# Shaping an antibody against ThiS

An arginine on a loop of ThiS, the sulfur carrier protein from Staphylococcus, offers a positive charge in a site otherwise rich in acidic and hydrophobic side chains. The binder facing it is an antibody Fv. Nothing here has been made or assayed: all structures and outcomes are computed.

Target sequence: MVNTKEVSLMNLNINGDAFEIDRLMTIAELIECLEIEGKRIAIELNGQVIKRSLWPTYTLSDNDQIEILEFVGGG

Starting design: VH: QVQLQETGGGLVQPGASMKLSCKASGFRISIYPIYWVRQRPGQGLEWVAWINSSRDGTDYNDKVKGRATITRDTSSNTAYLQMSSLTSEDTAVYYCARFYKSKAYWGQGTTVTVSS VL: DIVLTQTPLTLPVSPGQRATISCRASQSLIFEGDSYLQWYQQKPGQPPKLLVYWATKLASGVPARFSGSGSGTDFTLTIHPVEPEDFATYFCQQDYTFRITFGGGTKLEIK

Predicted complex (target, then binder):
């Protein structure tokens, strides 16, 4: 059997920078891959804030525009 | 490999300005906050400035506010600290740093000496 | 700004003994169950080296003789047994806010 399937690339814009990702992933997986501490960030995806509870199941799409903003502060 | 490298230190006259550079490699500065921290001779560590990962939020130690500017250039993957009206109290080793819970990345430091 | 007060300023110990260094924060450092307090080691001419993060968690590659304890406002770094290479200055640091601050340092000296 010959494997001729091309690897899919997903292009993301993160904070105005172009990133190429070689697999389908969720917001949570992206955060882990980038080594960002998730408790103190906000995610805007295509202009909409995405709740942290949705990150594990929210699948990224090609050409998504992502803003990652760190915040701090106590409870 | 994540690395930070500071340059731009040296001997500076009182009242002059300086611009320090923090070149990052192994990561994109567009997605992480960057900190400048300094250490005066024989003293502890003192935070100087911070720039957010997005929208260029910044904050400064009160000792440098009004005469310090932190910026970044994502195309060169470099952060900058400019300071004006330098005095002998600004003599220090200046570090840039990036923090991620289990890891802290510091450069080697660049020494600024403001002559008396 | 959050003040971190370290004690003692100088700690003489002999190799093989236990060293205990305290850090007290002027307010609680807890956010979502974790205390945002770090411990660093610094030797002359070098940048700080992370030992402990979130008060109690050992950073990668740090020997098990280092441990952190405490929560909220009161924190302790313990070194047991002290080895010859451990004589250095130790700082606590908080990143509960972006306006990070450091303790004044504790110089661990050979007795």
């Amino acid at each position: 059997m010959v494997n001729t399937k091309e690897v899919s690339l997903m292009n993301l814009n993160i904070n105005g920078d172009a990133f190429e990702i070689d697999r389908l992933m969720t917001i949570a997986e992206l955060i882990e891959c980038l080594e960002i501490e998730g408790k103190r960030i906000a995610i805007e995806l295509n202009g909409q804030v995405i709740k942290r509870s949705l990150w594990p199941t929210y699948t990224l799409s090609d050409n998504d525009q992502i803003e990652i903003l760190e915040f701090v502060g106590g409870g | 490999q994540v690395q930070l490298q500071e340059t731009g230190g040296g001997l500076v006259q009182p009242g002059a300005s300086m611009k320090l550079s923090c070149k990052a490699s192994g990561f994109r500065i567009s997605i992480y906050p960057i900190y400048w921290v300094r250490q005066r001779p024989g003293q502890g560590l003192e935070w100087v400035a911070w720039i957010n990962s997005s929208r260029d939020g910044t904050d400064y130690n009160d000792k440098v506010k009004g005469r310090a500017t932190i910026t970044r250039d994502t195309s060169s993957n470099t952060a900058y600290l400019q300071m004006s009206s330098l005095t002998s109290e600004d003599t220090a080793v200046y570090y840039c740093a990036r923090f991620y819970k289990s890891k802290a990345y510091w450069g080697q430091g660049t020494t600024v000496t403001v002559s008396s | 700004d959050i003040v971190l007060t370290q004690t003692p300023l100088t700690l003489p110990v002999s190799p093989g003994q236990r060293a205990t260094i305290s850090c007290r924060a002027s307010q609680s450092l807890i956010f979502e169950g974790d205390s945002y307090l770090q411990w660093y080691q610094q030797k002359p001419g070098q940048p700080p080296k992370l030992l402990v993060y979130w008060a109690t968690k050992l950073a990668s590659g740090v020997p098990a003789r280092f441990s952190g304890s405490g929560s909220g406002t009161d924190f302790t770094l313990t070194i047991h047994p002290v080895e010859p290479e451990d004589f250095a200055t130790y700082f606590c640091q908080q990143d509960y806010t972006f306006r990070i601050t450091f303790g004044g340092g504790t110089k661990l000296e050979i007795k």

Numbering is sequential along each chain, not by an antibody scheme. Binder residues are labelled heavy or light, and unlabelled residues, such as that arginine, Arg40, belong to the target. Each variant is compared with the parent sequence, the best design so far, and its edits are dropped unless stated otherwise.

## Around the Leu34 to Arg40 stretch and the Asp17 strand

Q: How is predicted binding affected by heavy Tyr32Ile/Tyr100Lys?

A: It isn't, really. In CDR-H1, heavy Ile32 only grazes Leu34, giving up the tyrosine's hydrogen bond to that backbone and its packing on Ile36. In CDR-H3, heavy Lys100 trades ring contacts with Ile36 and Glu37 for a salt bridge to Glu35, which may offset the losses.

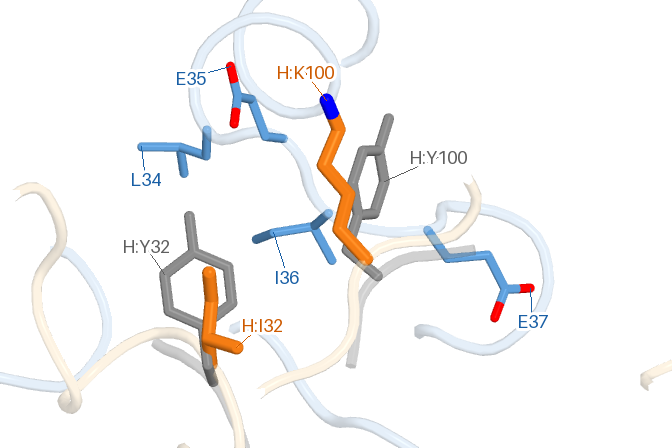
Heavy Tyr32Ile/Tyr100Lys near Leu34, Glu35, Ile36 and Glu37, with old side chains gray, new ones orange and target residues blue. Each close-up shows one of several predicted models, with close polar atoms joined by dashes; the text follows the consensus of the predictions, so the two can differ.

Q: If you try heavy Arg28Tyr/light Asp95Trp, what binding outcome would you expect?

A: A steep predicted decline. In the parent sequence, heavy Arg28 pairs with Asp17, and light Asp95 in CDR-L3 pairs with Arg40. Aromatic rings cannot replace those salt bridges, a plausible cause, but the variant cannot be placed reliably on the target, so its contacts are unknown.

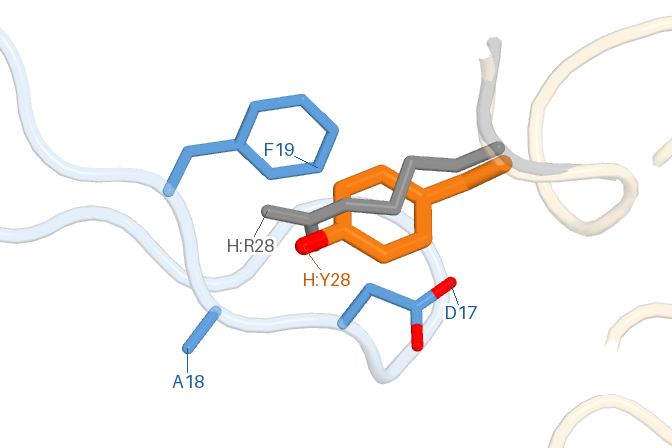
Heavy Arg28Tyr with Asp17, Ala18 and Phe19.

## The Glu67 to Glu70 segment and neighboring loops

Q: Is heavy Asn52Arg/Arg98Asn harmful or helpful to the modelled complex?

A: Neither; roughly neutral. Heavy Arg52, in CDR-H2, keeps the hydrogen bond to the Glu70 backbone but loses packing on Leu69 and adds no salt bridge. Heavy Asn98 gives up only a marginal contact with Glu35.

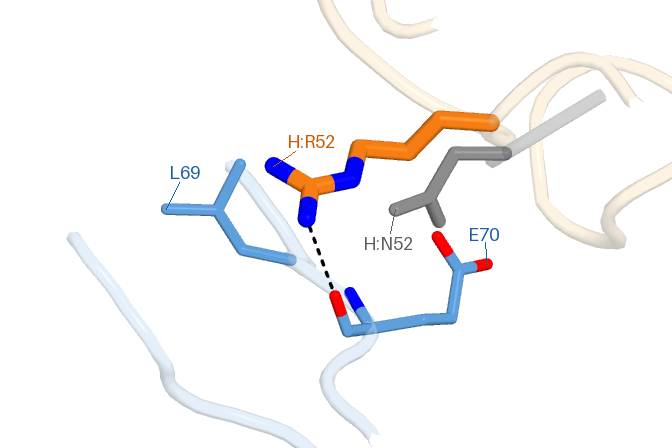
Heavy Asn52Arg beside Leu69 and Glu70.

Q: Is the predicted effect of heavy Ser30Tyr/Ser54Asn on affinity positive, negative, or null?

A: Negative. Heavy Tyr30 keeps a backbone hydrogen bond to Asn15 but loses the serine's bond to Asp17. Heavy Asn54 rests against Leu69 instead of bonding to Glu67. Small hydroxyls seem well matched to these carboxylates, though either edit could be responsible.

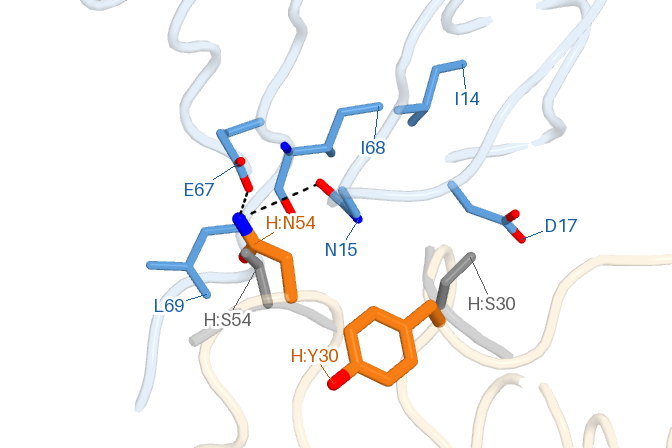
Heavy Ser30Tyr/Ser54Asn with Asn15, Asp17, Glu67 and Leu69.

Q: How does modelled binding respond to heavy Tyr100His/light Tyr36Phe?

A: Hardly at all. Heavy His100 still lies against Ile36 and now hydrogen-bonds to Glu70 and the Glu37 backbone. Light Phe36, in CDR-L1, keeps the ring on Arg40 and also reaches Lys39. Neither tyrosine hydroxyl appears essential.

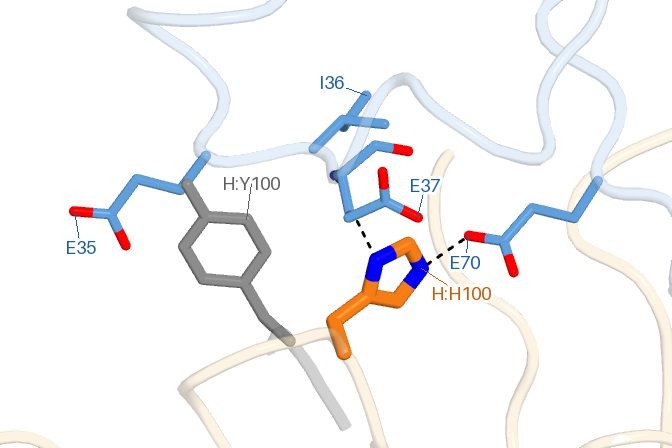
Heavy Tyr100His among Glu35, Ile36, Glu37 and Glu70.

Q: What would you anticipate for binding from heavy Ser54Ile/light Tyr96Ser?

A: Essentially no predicted change. Heavy Ile54 swaps the Glu67 hydrogen bond for packing against Asn15, Glu67 and Leu69, perhaps an even trade. Light Ser96 loses the backbone bond to Arg40 and the contact with Gly74, and heavy Arg55 parts from Glu44.

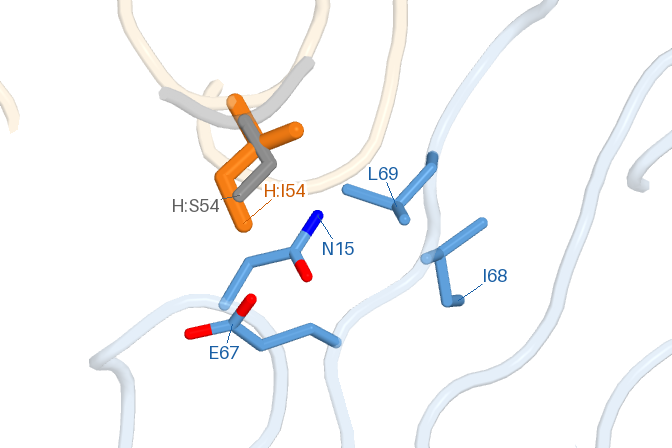
Heavy Ser54Ile with Asn15, Glu67, Ile68 and Leu69.

Q: Is heavy Asn52Ser predicted to harm or help the complex?

A: It helps, and this variant becomes the parent sequence. Heavy Ser52 itself does little, giving up the asparagine's Leu69 packing and its bond to the Glu70 backbone. Its neighbor, heavy Ser53, however, gains hydrogen bonds to Glu70 through both backbone and side chain. The shorter residue probably lets the loop settle better, even though heavy Ser54 lets go of Glu67.

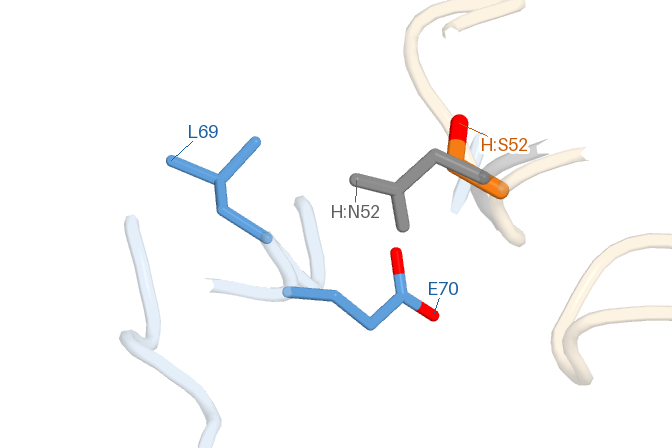
Heavy Asn52Ser beside Leu69 and Glu70.

Q: Is the computed effect of heavy Ile31Tyr/light Asp34Pro on affinity positive, negative, or null?

A: Negative. Heavy Ile31 sits in a hydrophobic patch formed by Ile14, Phe19 and Leu34. The tyrosine reaches these too and bonds to the Ala18 backbone, but heavy Arg28 loses its hold on Ala18 and Phe19, suggesting crowding. Light Pro34 touches Lys39 but cannot keep the aspartate's salt bridge, another possible cost.

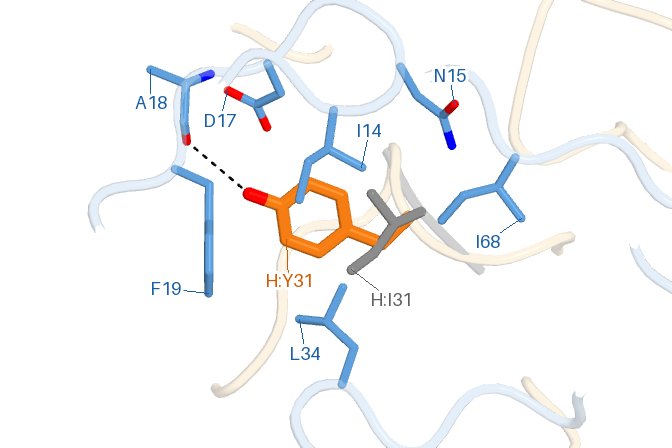
Heavy Ile31Tyr against Ile14, Asp17, Ala18, Phe19 and Leu34.

Q: How is predicted binding affected by heavy Arg28Asn/Ser54Asn?

A: Negatively. Heavy Asn28 still touches Phe19, but the salt bridge to Asp17 becomes an ordinary hydrogen bond, and the Ala18 bond goes. Heavy Ser54 bonds to the Ile68 backbone in this parent sequence, whereas asparagine only skims the strand. Both changes could contribute.

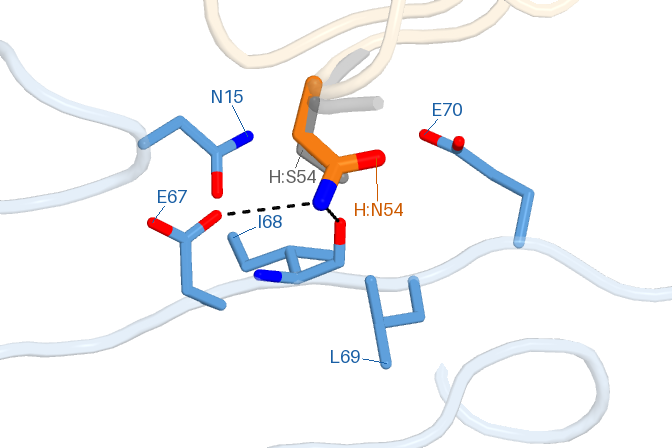
Heavy Ser54Asn near Asn15, Glu67, Ile68, Leu69 and Glu70.

Q: If you try heavy Ser54Tyr alone, what would you expect for binding?

A: A predicted decline. The ring lies on Leu69, but the bond to the Ile68 backbone disappears, as does heavy Arg28's bond to Ala18. New polar contacts elsewhere, with Glu70 and Arg52, do not rescue it. Since the earlier variant with isoleucine here holds level, the trouble may be a ring that fits poorly rather than just a missing hydroxyl bond.

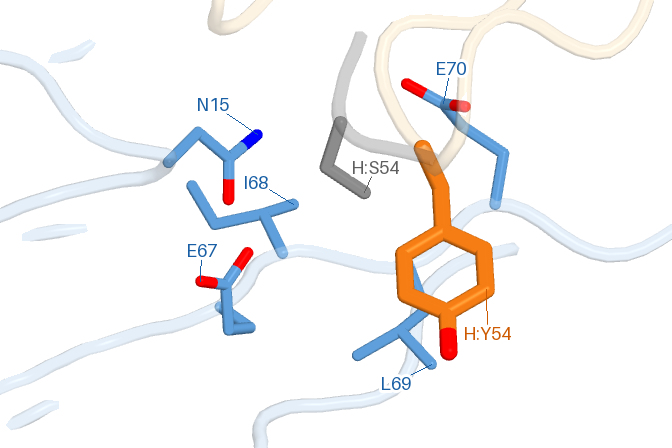
Heavy Ser54Tyr near Glu67, Ile68 and Leu69.

## The Lys39 loop and the hydrophobic patch

Q: Is heavy Gly57Glu/light Tyr36Ser harmful or helpful to the modelled complex?

A: Helpful, and both edits enter the parent sequence. Heavy Glu57 brushes Glu70, where glycine has no lasting contact. Light Ser36 leaves Arg40 and only grazes Lys39. Meanwhile, light Phe98 comes to rest on Arg40, and the heavy Lys101 backbone bonds to Glu37. Removing the ring may let neighbors fit better, but the edited residues' own contacts do not explain the gain.

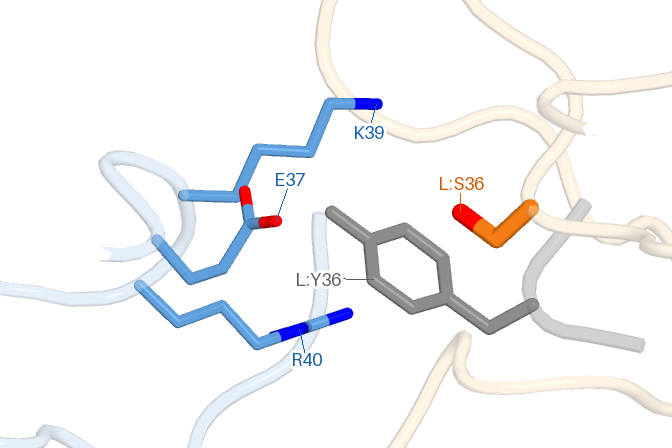
Light Tyr36Ser with Glu37, Lys39 and Arg40.

Q: Is the predicted effect of heavy Tyr32Ile/heavy Lys101Tyr/light Phe31Leu on affinity positive, negative, or null?

A: Null, or nearly so. Heavy Ile32 loses the hold on Leu34 but retains Ile36. Heavy Tyr101 keeps the bond to Glu37 and adds packing there, while light Leu31 keeps the bond to Lys39 and the contact with Arg40. Both bonds come from the binder's backbone, which may be why they survive new side chains.

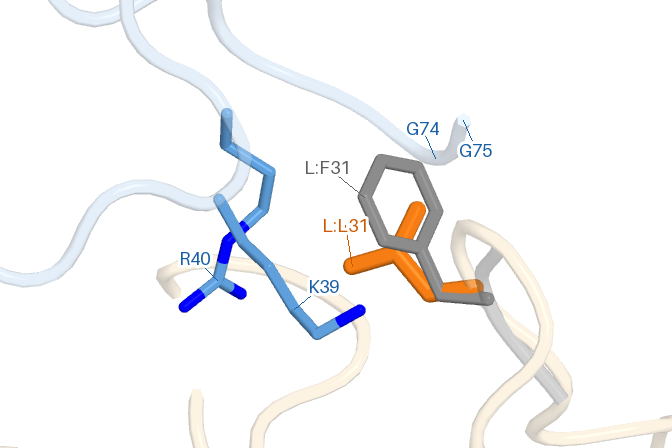
Light Phe31Leu near Lys39, Arg40, Gly74 and Gly75.

Q: What does heavy Arg28Asn/Ile31Thr do to computed binding?

A: It weakens it sharply. Heavy Asn28 loses the Asp17 salt bridge and the Ala18 bond, and scarcely reaches Phe19. Heavy Thr31, smaller and more polar than isoleucine, keeps Leu34 but leaves Ile14, Asn15 and Phe19. CDR-H1 apparently loses its charged and hydrophobic grips together.

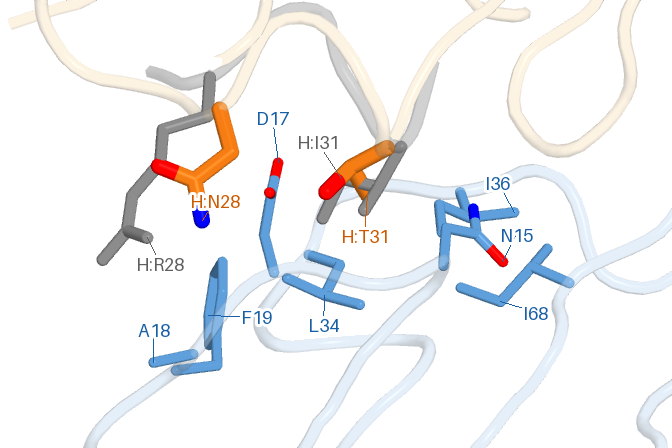
Heavy Arg28Asn/Ile31Thr with Asn15, Asp17, Ala18, Phe19 and Leu34.

## The Glu70 region and the Glu35 loop

Q: If you try heavy Ser52Asn/light Glu32Asp, what binding outcome would you anticipate?

A: A large predicted decline. Heavy Asn52 lies against Glu70 just as serine does, and the shorter light Asp32 loses only a faint contact with target Arg52. Heavy Lys101 also releases Glu37. The direction agrees with the earlier preference for heavy Ser52, but these modest changes do not account for the size.

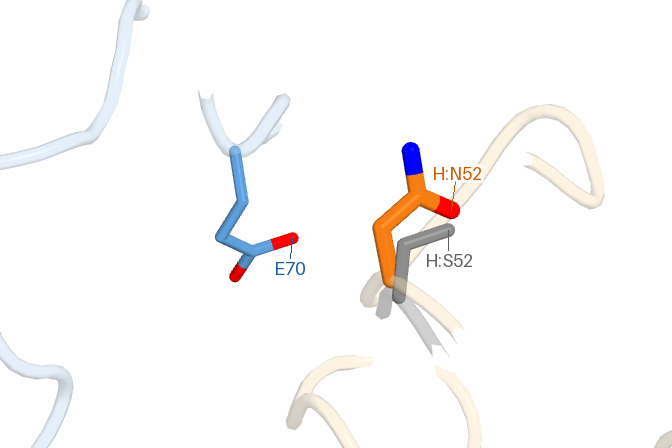
Heavy Ser52Asn beside Glu70.

Q: Is heavy Tyr32Asp/heavy Ser52His/light Ser36Ala predicted to harm or help the complex?

A: It does serious harm, and the binder shifts on the target. Heavy Asp32 abandons Leu34 and Ile36, pairing with Lys39 but sitting close to the like charge of Glu70. Heavy His52 makes only glancing contact with Ile68 and Glu70, and light Ala36 loses a faint one with Lys39. Heavy Ile31 slips off Ile14 and Asn15. Charge repulsion is a plausible contributor, although no edit is isolated.

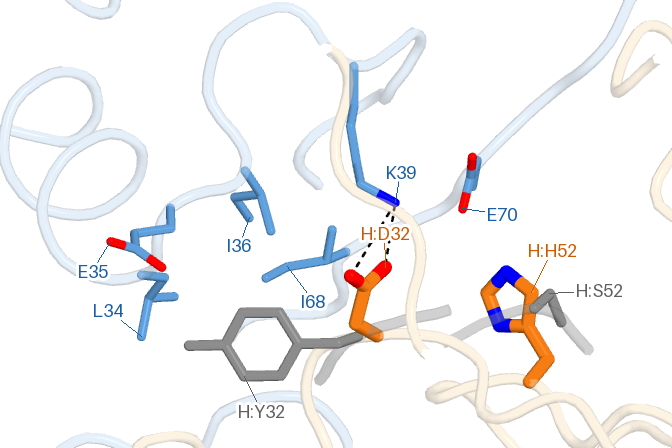
Heavy Tyr32Asp/Ser52His among Leu34, Ile36, Lys39, Ile68 and Glu70.

Q: Is the modelled effect of heavy Ser53Arg/Ser54Ile/Arg55Tyr on affinity positive, negative, or null?

A: Negative. Heavy Arg53 forms a salt bridge with Glu70, heavy Ile54 adds packing on Leu69, and heavy Tyr55 stays on Leu69 while bonding to Glu67. Yet both serines' hydrogen bonds to the Ile68 backbone vanish, and contacts with Ala18 and Glu37 go too. Close pairing with this strand seems worth more than the added bulk and salt bridge.

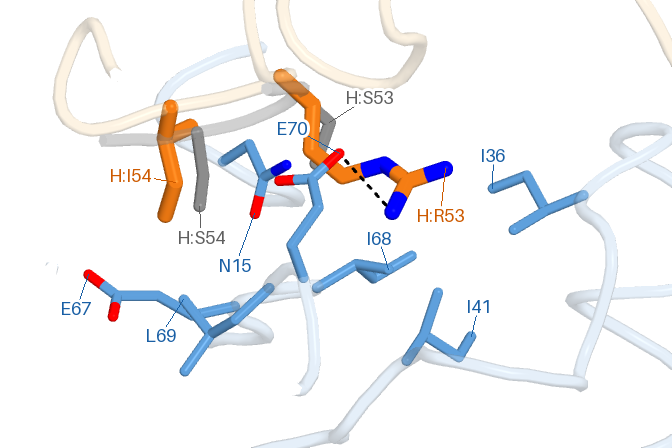
Heavy Ser53Arg/Ser54Ile with Asn15, Glu67, Ile68, Leu69 and Glu70.

Q: How is predicted binding affected by heavy Trp50Ile/heavy Tyr100Gly/light Tyr96Thr?

A: Positively, and all three edits are kept. Heavy Ile50 meets Val72, whereas the tryptophan lies on Glu70. Heavy Gly100 gives up nearly all the ring's contact with Glu35, Ile36 and Glu37, and light Thr96 preserves the backbone bond to Arg40. Heavy Glu57 now bonds to the Val72 backbone, and heavy Asp59 reaches Gly73. Less bulk may let the target's tail settle closer, though the credit cannot be divided.

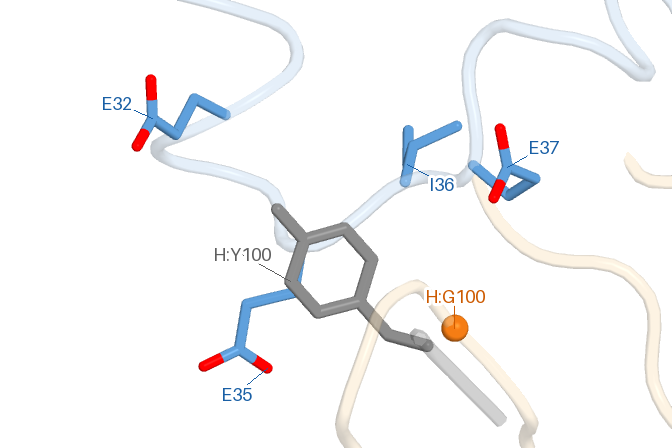
Heavy Tyr100Gly near Glu35, Ile36 and Glu37.

## The whole interface

That variant is the best design overall, predicted to bind far better than the start, with a confidently modelled interface. It carries heavy Trp50Ile/Asn52Ser/Gly57Glu/Tyr100Gly and light Tyr36Ser/Tyr96Thr.

Final design: VH: QVQLQETGGGLVQPGASMKLSCKASGFRISIYPIYWVRQRPGQGLEWVAIISSSRDETDYNDKVKGRATITRDTSSNTAYLQMSSLTSEDTAVYYCARFGKSKAYWGQGTTVTVSS VL: DIVLTQTPLTLPVSPGQRATISCRASQSLIFEGDSSLQWYQQKPGQPPKLLVYWATKLASGVPARFSGSGSGTDFTLTIHPVEPEDFATYFCQQDTTFRITFGGGTKLEIK

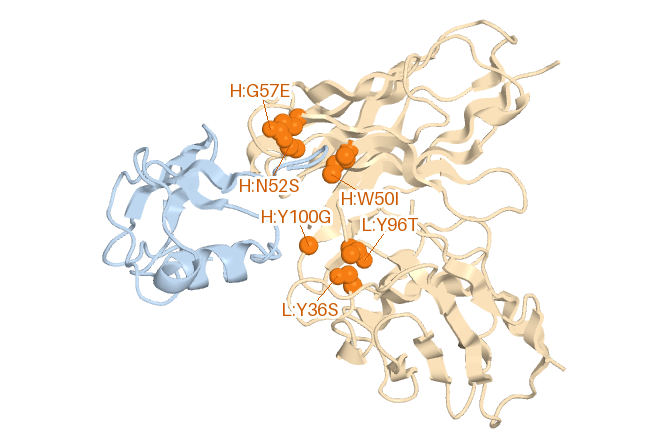
The final complex, with the target pale blue, the binder pale orange and side chains that differ from the start as orange spheres.

The predictions favor a CDR-H1 that combines charge with hydrophobic fit: heavy Arg28 for Asp17, heavy Ser30 beside it, and heavy Ile31 in the Ile14, Phe19 and Leu34 patch. Every variant replacing one of these fares worse, though always alongside another edit. Heavy position 32 appears to accept tyrosine or isoleucine against the Leu34 and Ile36 surface.

Along Glu67 to Glu70, they favor serines at heavy positions 52 to 54, small enough to allow close hydrogen bonding, with heavy Ile50 and Glu57 meeting Val72. The best design also matches charges, setting heavy Arg55 against Glu44 and Glu67, heavy Arg98 and Lys103 against Glu35, light Asp34 against Lys39, and light Asp95 against Arg40. Rings seem dispensable at heavy positions 50 and 100 and light positions 36 and 96.

The predictions most clearly disfavor asparagine at heavy position 52 and tyrosine at heavy position 54. More tentatively, they warn against breaking the salt bridges to Asp17, Lys39 or Arg40, putting an acid at heavy position 32 near Glu70, and adding bulk at the expense of hydrogen bonds to the Ile68 backbone.